A threonine near the start of a helix sits at the middle of this site on a DUF1987 domain-containing protein from Betaproteobacteria, and a 65-residue minibinder was modelled against it. Nothing was measured experimentally: the structures and the effects on binding are all computational predictions.

Target sequence: MNELNIIATNSTPMIRTDSTSGTLQLAGDSYPEHAFEFFAPLMAWVKQHLAQGDAPLRLELALLYLNTSSVRILMDILDQAEEAFQAGRDVSLTWRYDSDNERVAELAEEFREDCTFPFTIEACETR

Starting binder: GLSEKEIEMFKRIDRRPAKRYLPNWSDEEIEDLLQNFLNEYSALLDRGEDNLDFDDYAERVRRAQ

Modelled complex:
């Protein structure tokens, strides 16, 4: 089975996947001690999902804090998504953030600058 | 080393975890610490060592005090 259902902790995000709809959800804080080891299943899922079939890739992010290694992981995922989009895959991303967390919005905007697929950054008006 | 894109991304990380380790440091001091971290992290990547994060770096500074 290739789907992920990882429960969030204080230092690692929730991760859920659905390859049928092409949905990938990440939520919470991300500062794992060993980011490449923690994210290895997700990186494998993304690679496999994009290598097979023609289902869309829909990223739904509600990340609050990312440490430097988590930023690098997300950069790699988005590079794969961009490559697939340029090859014709249906790709989109929605990043929801707390309106009190301007630094996360700035980070999301920086990620968006390197992407050409639909990339929506939404403030959450309720806390 | 770090690419220009990586540097811009890292400049936007949340400082709150580092400030918890260094609560008496000014915002300017935390920004200087980030610059030092970016320099050291680039050297670590050149050696194939890529598991140091900014909040870990801040904790090291706290312990050295």
């Amino acid at each position: 089975m290739n789907e992920l259902n990882i429960i969030a902790t204080n230092s690692t995000p929730m991760i859920r996947t659905d390859s049928t709809s092409g949905t990938l959800q990440l939520a919470g804080d991300s500062y794992p001690e060993h980011a490449f080891e923690f994210f290895a299943p997700l990186m494998a899922w993304v690679k496999q999902h994009l290598a097979q079939g023609d289902a869309p890739l829909r990223l739904e992010l509600a990340l609050l804090y990312l440490n430097t290694s988590s930023v690098r992981i997300l950069m790699d995922i988005l590079d794969q998504a961009e490559e697939a989009f340029q090859a014709g895959r249906d790709v989109s991303l929605t990043w929801r953030y707390d309106s009190d967390n301007e630094r996360v919005a700035e980070l999301a905007e920086e990620f968006r600058e390197d992407c050409t697929f639909p990339f929506t950054i939404e403030a959450c008006e309720t806390r | 080393g770090l690419s220009e894109k990586e540097i811009e991304m890292f400049k936007r990380i949340d400082r709150r975890p580092a400030k918890r380790y260094l609560p008496n440091w000014s915002d300017e001091e935390i920004e200087d610490l980030l610059q030092n971290f970016l320099n050291e992290y680039s050297a670590l990547l050149d050696r194939g060592e890529d598991n140091l994060d900014f909040d870990d770096y801040a904790e090291r500074v706290r312990r050295a005090q």

That threonine, the target's Thr68, lay against the binder's Phe10, Ile13 and Phe37 and was hydrogen-bonded by the binder's loop residue Asp53. Helix 1 of the binder made most of the contacts, placing Met9 among the target's Val71, Met75, Leu107 and Phe111. From helix 2, Tyr41 and Leu45 rested against the target's Arg72. All substitutions were in the binder, each mutant being built on the best design so far.

With Glu6Ile+Glu8Tyr, predicted binding deteriorated versus the starting design. Both positions lay in helix 1, where Glu6 had formed a salt bridge with the target's Arg72 and touched its Met75, while Glu8 sat near the like-charged target Glu110. The mutant could not be placed reliably on the target. Losing the salt bridge may have hurt, but neither substitution was tested alone.

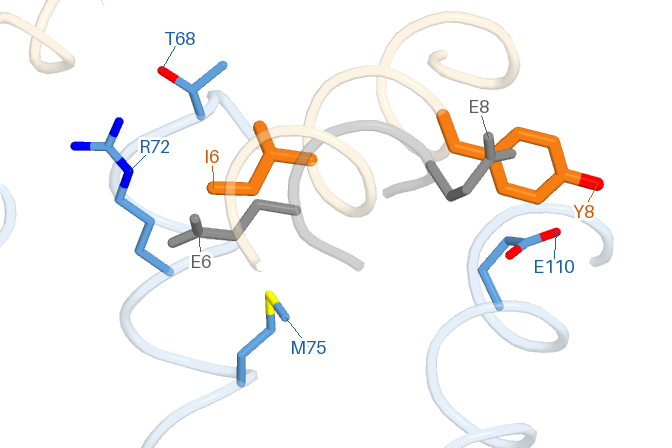
Glu6Ile+Glu8Tyr with target Thr68, Arg72, Met75 and Glu110, showing old side chains in gray, new ones in orange and target residues in blue. In every panel, a dashed line is a polar contact in that particular model; a bond that most other predictions lack is treated as absent in the text.

Carrying Asn51Asp, the modelled complex appeared about as stable as the starting one. This loop position made no lasting contact with the target as either amide or acid, so the added charge had no evident partner.

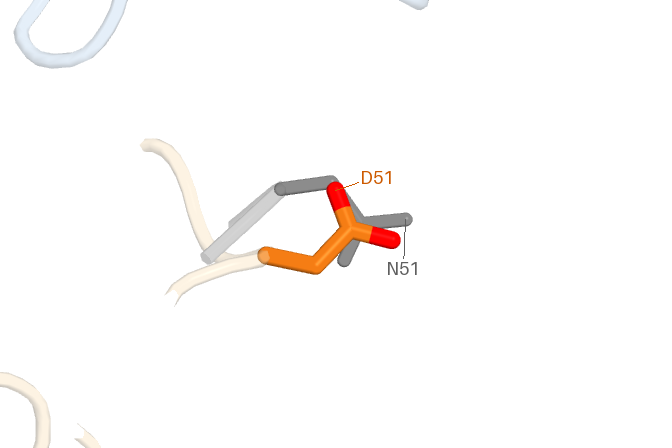
Asn51Asp, with no target residue near enough to draw.

The predicted effect of Glu8Met+Asp55Ser on binding was roughly null. Methionine removed the like-charge pairing with the target's Glu110 but only grazed that residue. In helix 3, Asp55 had brushed the target's Tyr65 and Asn67, and serine kept no regular contact. The binder's Lys5 also left the target's Met75, so small gains and losses may have cancelled.

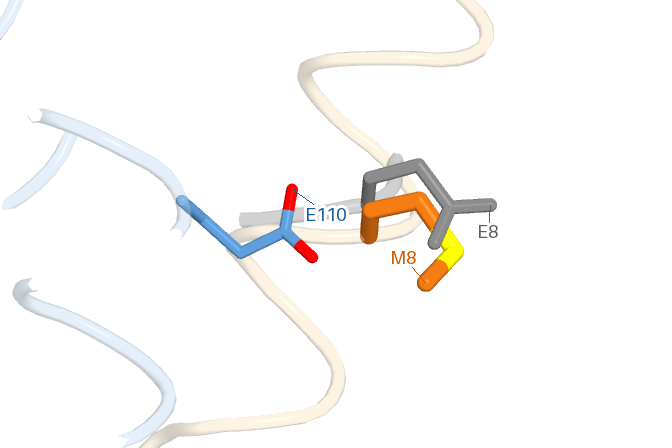
Glu8Met beside target Glu110.

For Asp50Glu, the computed binding outlook was neutral. The longer side chain kept the negative charge in the binder's loop, and neither version engaged the target consistently. The starting design was kept.

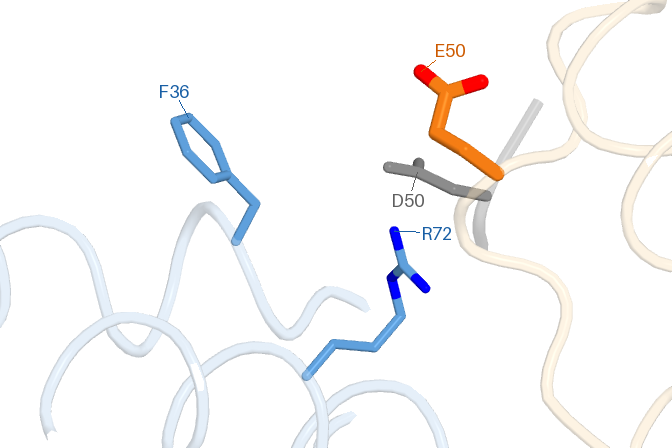
Asp50Glu with target Phe36 and Arg72.

Modelling of Lys11Gln+Asp14Thr indicated greatly improved binding, and this mutant became the best design so far. In helix 1, Lys11 had skimmed the target's Arg103 and Asp14 had leaned on its Tyr65, yet neither replacement held a contact. Instead the binder shifted. Its Arg12 gained a salt bridge to the target's Asp114 and a hydrogen bond to the backbone of target Glu110, and its Leu2 reached the target's Arg72. Binder Lys5 gave up its salt bridge to Asp114, and binder Glu8 moved clear of Glu110. The benefit probably came from this reseating, and could not be assigned to either substitution.

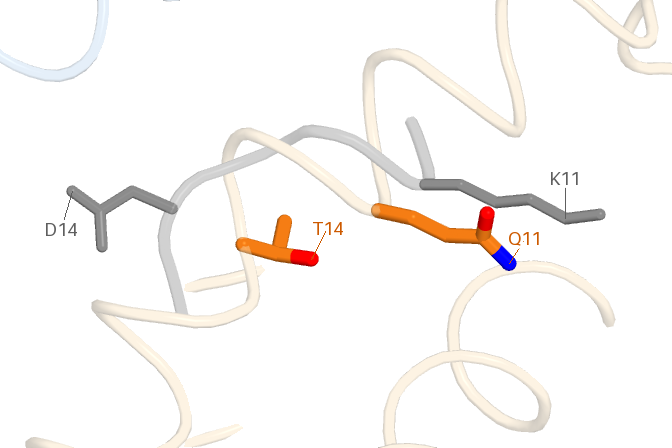
Asp14Thr and Lys11Gln, with the old binder overlaid on the new pose and no target residue near enough to draw.

With Pro17Glu+Arg60Glu, predicted binding fell below that of the best design so far. Pro17 in helix 1 had rested against the target's Arg103, and glutamate formed a salt bridge there, while position 60 in helix 3 stayed out of contact. However, the binder's Asp55 lost its own salt bridge to Arg103, and its Leu2 left the target's Arg72. The new ion pair may simply have displaced an existing one.

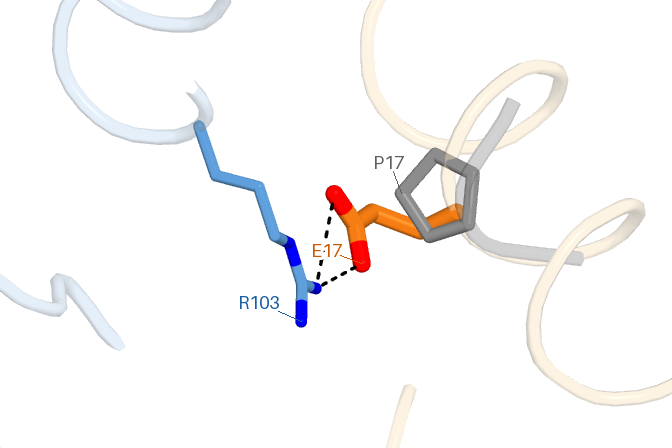
Pro17Glu beside target Arg103.

Carrying Phe37Asn, the predicted complex appeared less stable than with the best design so far. The helix 2 phenylalanine had lain against the target's Thr68, a contact the small polar amide did not keep. Further along, binder Tyr41 lost a hydrogen bond to the target's Ser69 and binder Leu45 left its Arg72, despite gains in helix 1. The ring may therefore have helped position helix 2 as a whole.

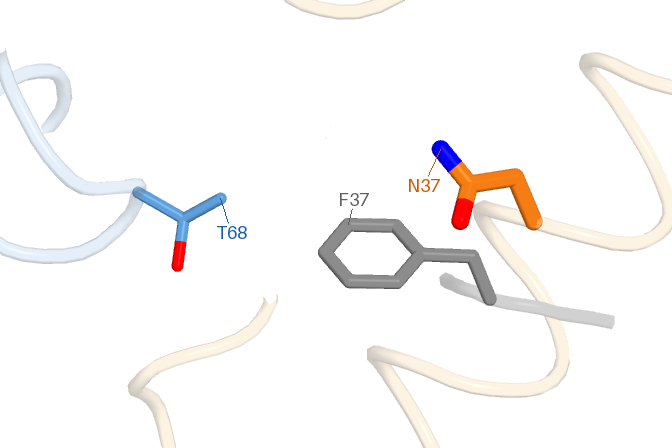
Phe37Asn beside target Thr68.

Asp55Gln had essentially no effect on computed binding. Glutamine preserved the contact with the target's Tyr65 but gave up the salt bridge to its Arg103, which the binder's Pro17 also stopped touching. That ion pair was apparently dispensable in this design.

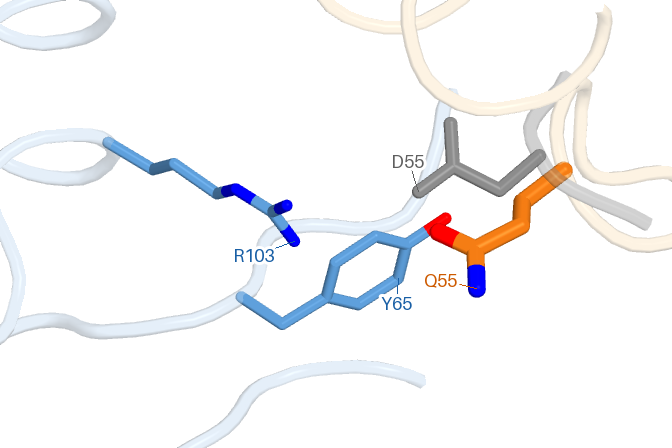
Asp55Gln with target Tyr65 and Arg103.

For Arg12Tyr, the predicted binding outlook was strongly negative. From helix 1, Arg12 had bridged the target's Glu110 and Asp114 and hydrogen-bonded to the Glu110 backbone. With tyrosine, no dependable binding arrangement emerged. A long, positively charged side chain suits this acidic patch, and a neutral ring presumably could not replace it.

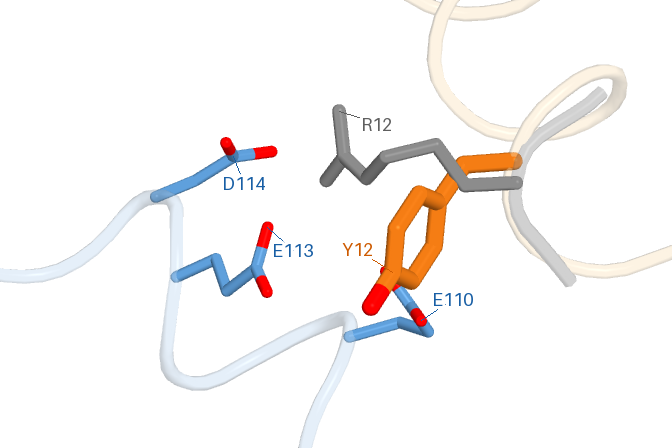
Arg12Tyr overlaid on the earlier design's pose, with target Glu110, Glu113 and Asp114.

Modelling of Asn51Asp, this time on the Lys11Gln+Asp14Thr background, indicated improved binding, and it was carried forward. Asn51 had only brushed the target's Glu33, whereas aspartate hydrogen-bonded to the target's Asn67, Thr68 and Ser69, including the backbone of the last two. A carboxylate suits the free backbone NH groups at the start of a helix. Binder Arg16 also gained a salt bridge to target Glu109, although binder Phe37 left Thr68. The same substitution had been neutral earlier, so its value seemed to depend on the shifted pose.

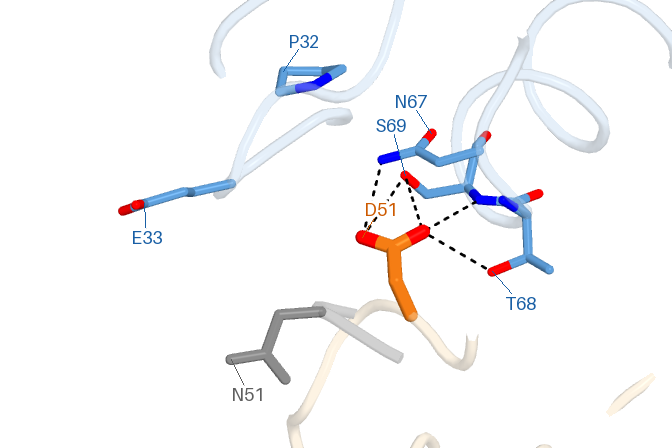
Asn51Asp with target Pro32, Glu33, Asn67, Thr68 and Ser69.

With Tyr41Ser, predicted binding weakened relative to the best design so far. The helix 2 tyrosine had hydrogen-bonded to the target's Thr68 and lain against both that residue and Arg72. Serine retained a hydroxyl but was probably too short to use it, scarcely reaching Thr68 and missing Arg72.

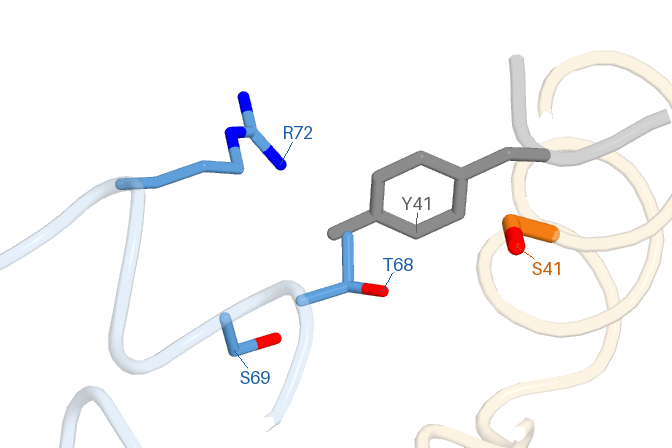
Tyr41Ser with target Thr68, Ser69 and Arg72.

Carrying Asp55Gly, the modelled complex appeared less stable than with the best design so far. The salt bridge to the target's Arg103 gave way to a glancing contact with its Tyr65, and the binder's Tyr41 and Asp51 each lost a hydrogen bond to target Thr68. Since glutamine had been tolerated, charge alone was an unlikely explanation. Glycine may have loosened helix 3 and the loop before it.

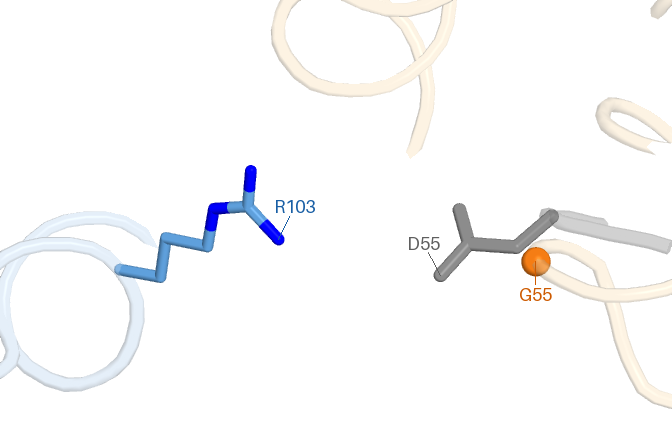
Asp55Gly beside target Arg103.

The computed effect of Tyr41Asn on binding was highly unfavorable. Asparagine kept a hydrogen bond to the target's Thr68 but lost the ring's close fit against Thr68 and Arg72. The backbone of binder Leu52 also let go of Thr68, and binder Asp50 came near the like-charged target Glu33. Together with the serine mutant, this suggested that hydrogen bonding could not stand in for the aromatic surface.

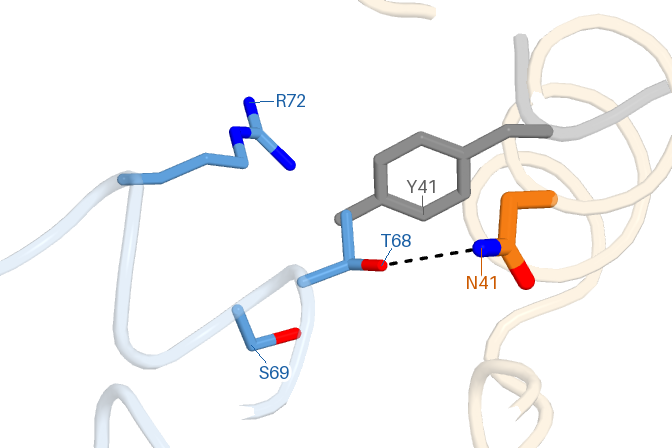
Tyr41Asn with target Thr68, Ser69 and Arg72.

For Thr14Tyr, the predicted binding outlook was strongly positive, and the mutant became the best design so far. Threonine had made no sustained contact from helix 1, whereas tyrosine reached the target's Thr68, lying against it and hydrogen-bonding to it. Binder Phe37 returned to Thr68, Phe10 gained the target's Met75, and Tyr41 bonded to the target's Ser69, while Lys5 and Arg12 lost some contact with the acidic patch. The ring probably filled unused space and helped enclose Thr68.

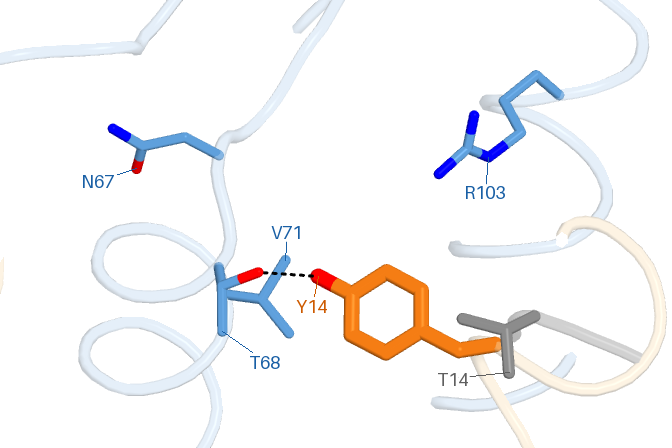
Thr14Tyr with target Asn67, Thr68, Val71 and Arg103.

Modelling of Tyr41Lys+Phe54Leu indicated severely impaired binding. Lys41 touched and hydrogen-bonded to the target's Thr68 but lost Tyr41's contacts with target Ser69 and Arg72, the latter a poor neighbor for another positive charge. In helix 3, the backbone hydrogen bond from position 54 to Thr68 disappeared, and binder Tyr14 came off Thr68 too. The result fitted the earlier losses at position 41, though Phe54Leu may have contributed.

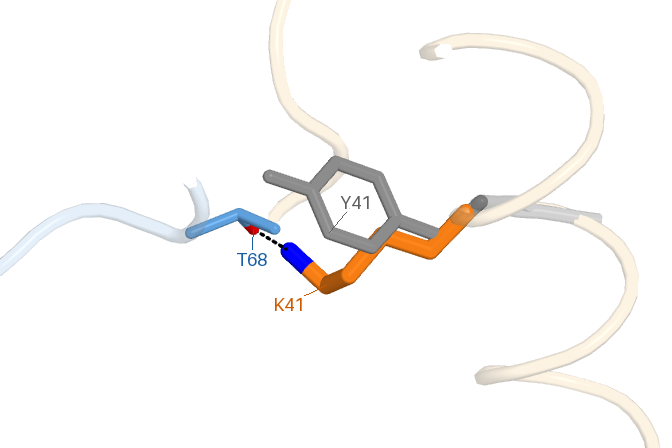
Tyr41Lys beside target Thr68, with the old binder overlaid on the new pose.

With Gln11Lys+Leu22Val, predicted binding held roughly steady, and the best design so far was kept. Neither position 11 in helix 1 nor position 22 in a loop engaged the target before or after, and contacts elsewhere changed modestly. Tolerance of the restored lysine hinted that Asp14Thr had mattered more in the earlier pair, although the background now differed.

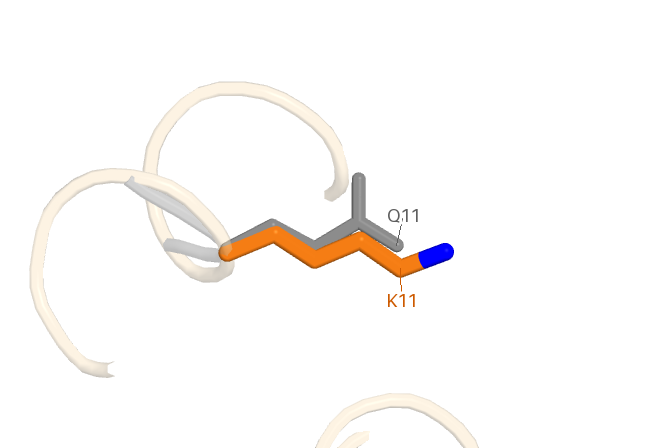
Gln11Lys, with no target residue near enough to draw.

Carrying Asp55Tyr, the predicted complex appeared less stable than with the best design so far. Aspartate had hydrogen-bonded to the target's Tyr65 and paired with its Arg103. Tyrosine touched both and hydrogen-bonded to Arg103, but binder Tyr14, Arg16 and Pro17 lost close contact with target Thr68, Glu106 and Arg103, respectively. The bulky ring may have disturbed the seating of helix 1.

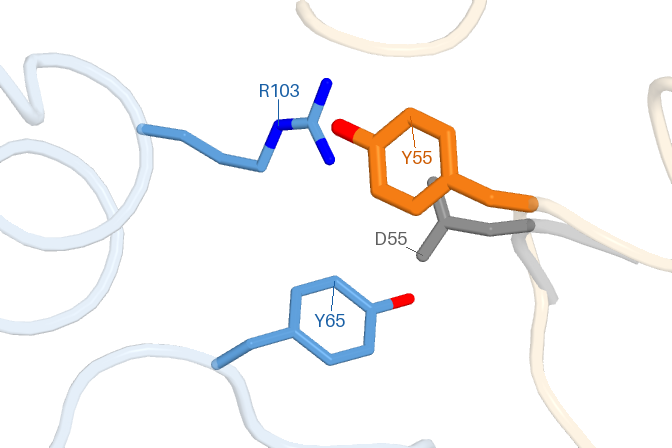
Asp55Tyr with target Tyr65 and Arg103.

The best design overall was the Thr14Tyr mutant, which differed from the start by Lys11Gln+Asp14Tyr+Asn51Asp. It was predicted to bind far better than the starting design, with a confidently modelled interface.

Final binder: GLSEKEIEMFQRIYRRPAKRYLPNWSDEEIEDLLQNFLNEYSALLDRGEDDLDFDDYAERVRRAQ

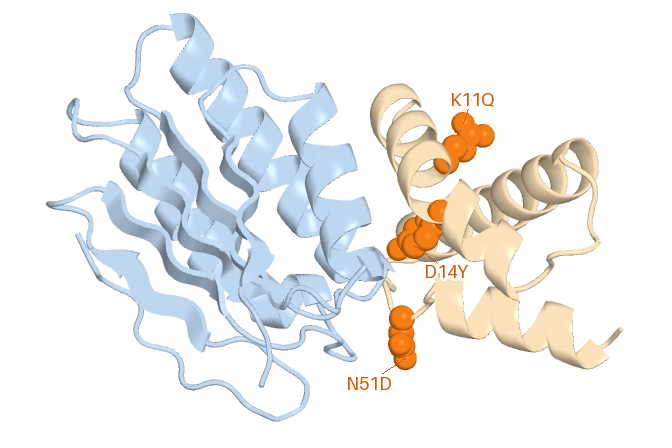
The whole final complex, with the target in pale blue, the binder in pale orange and side chains that differ from the start as orange spheres.

The predictions favored aromatic side chains around the target's Thr68: binder Phe10, Tyr14, Phe37 and Tyr41, the last also reaching the target's Ser69 and Arg72. They favored arginine at binder position 12, facing the target's Glu110 and Asp114. In the final model, binder Met9 and Ile13 covered the greasy surface of target Met75, Leu107 and Phe111, and binder Glu6 paired with target Arg72, though none of these was tested alone. An acidic binder loop suited the target's Asn67 to Ser69, with the caveat that Asp50 and Asp53, rather than Asp51, made the final contacts.

The predictions argued against replacing the rings at binder positions 37 and 41 with polar side chains, or Arg12 with a neutral ring. Position 55 accepted aspartate or glutamine, and serine in an early double mutant, but fared worse with glycine or tyrosine. New salt bridges and hydrogen bonds were no guarantee of better predicted binding when established contacts were lost in exchange.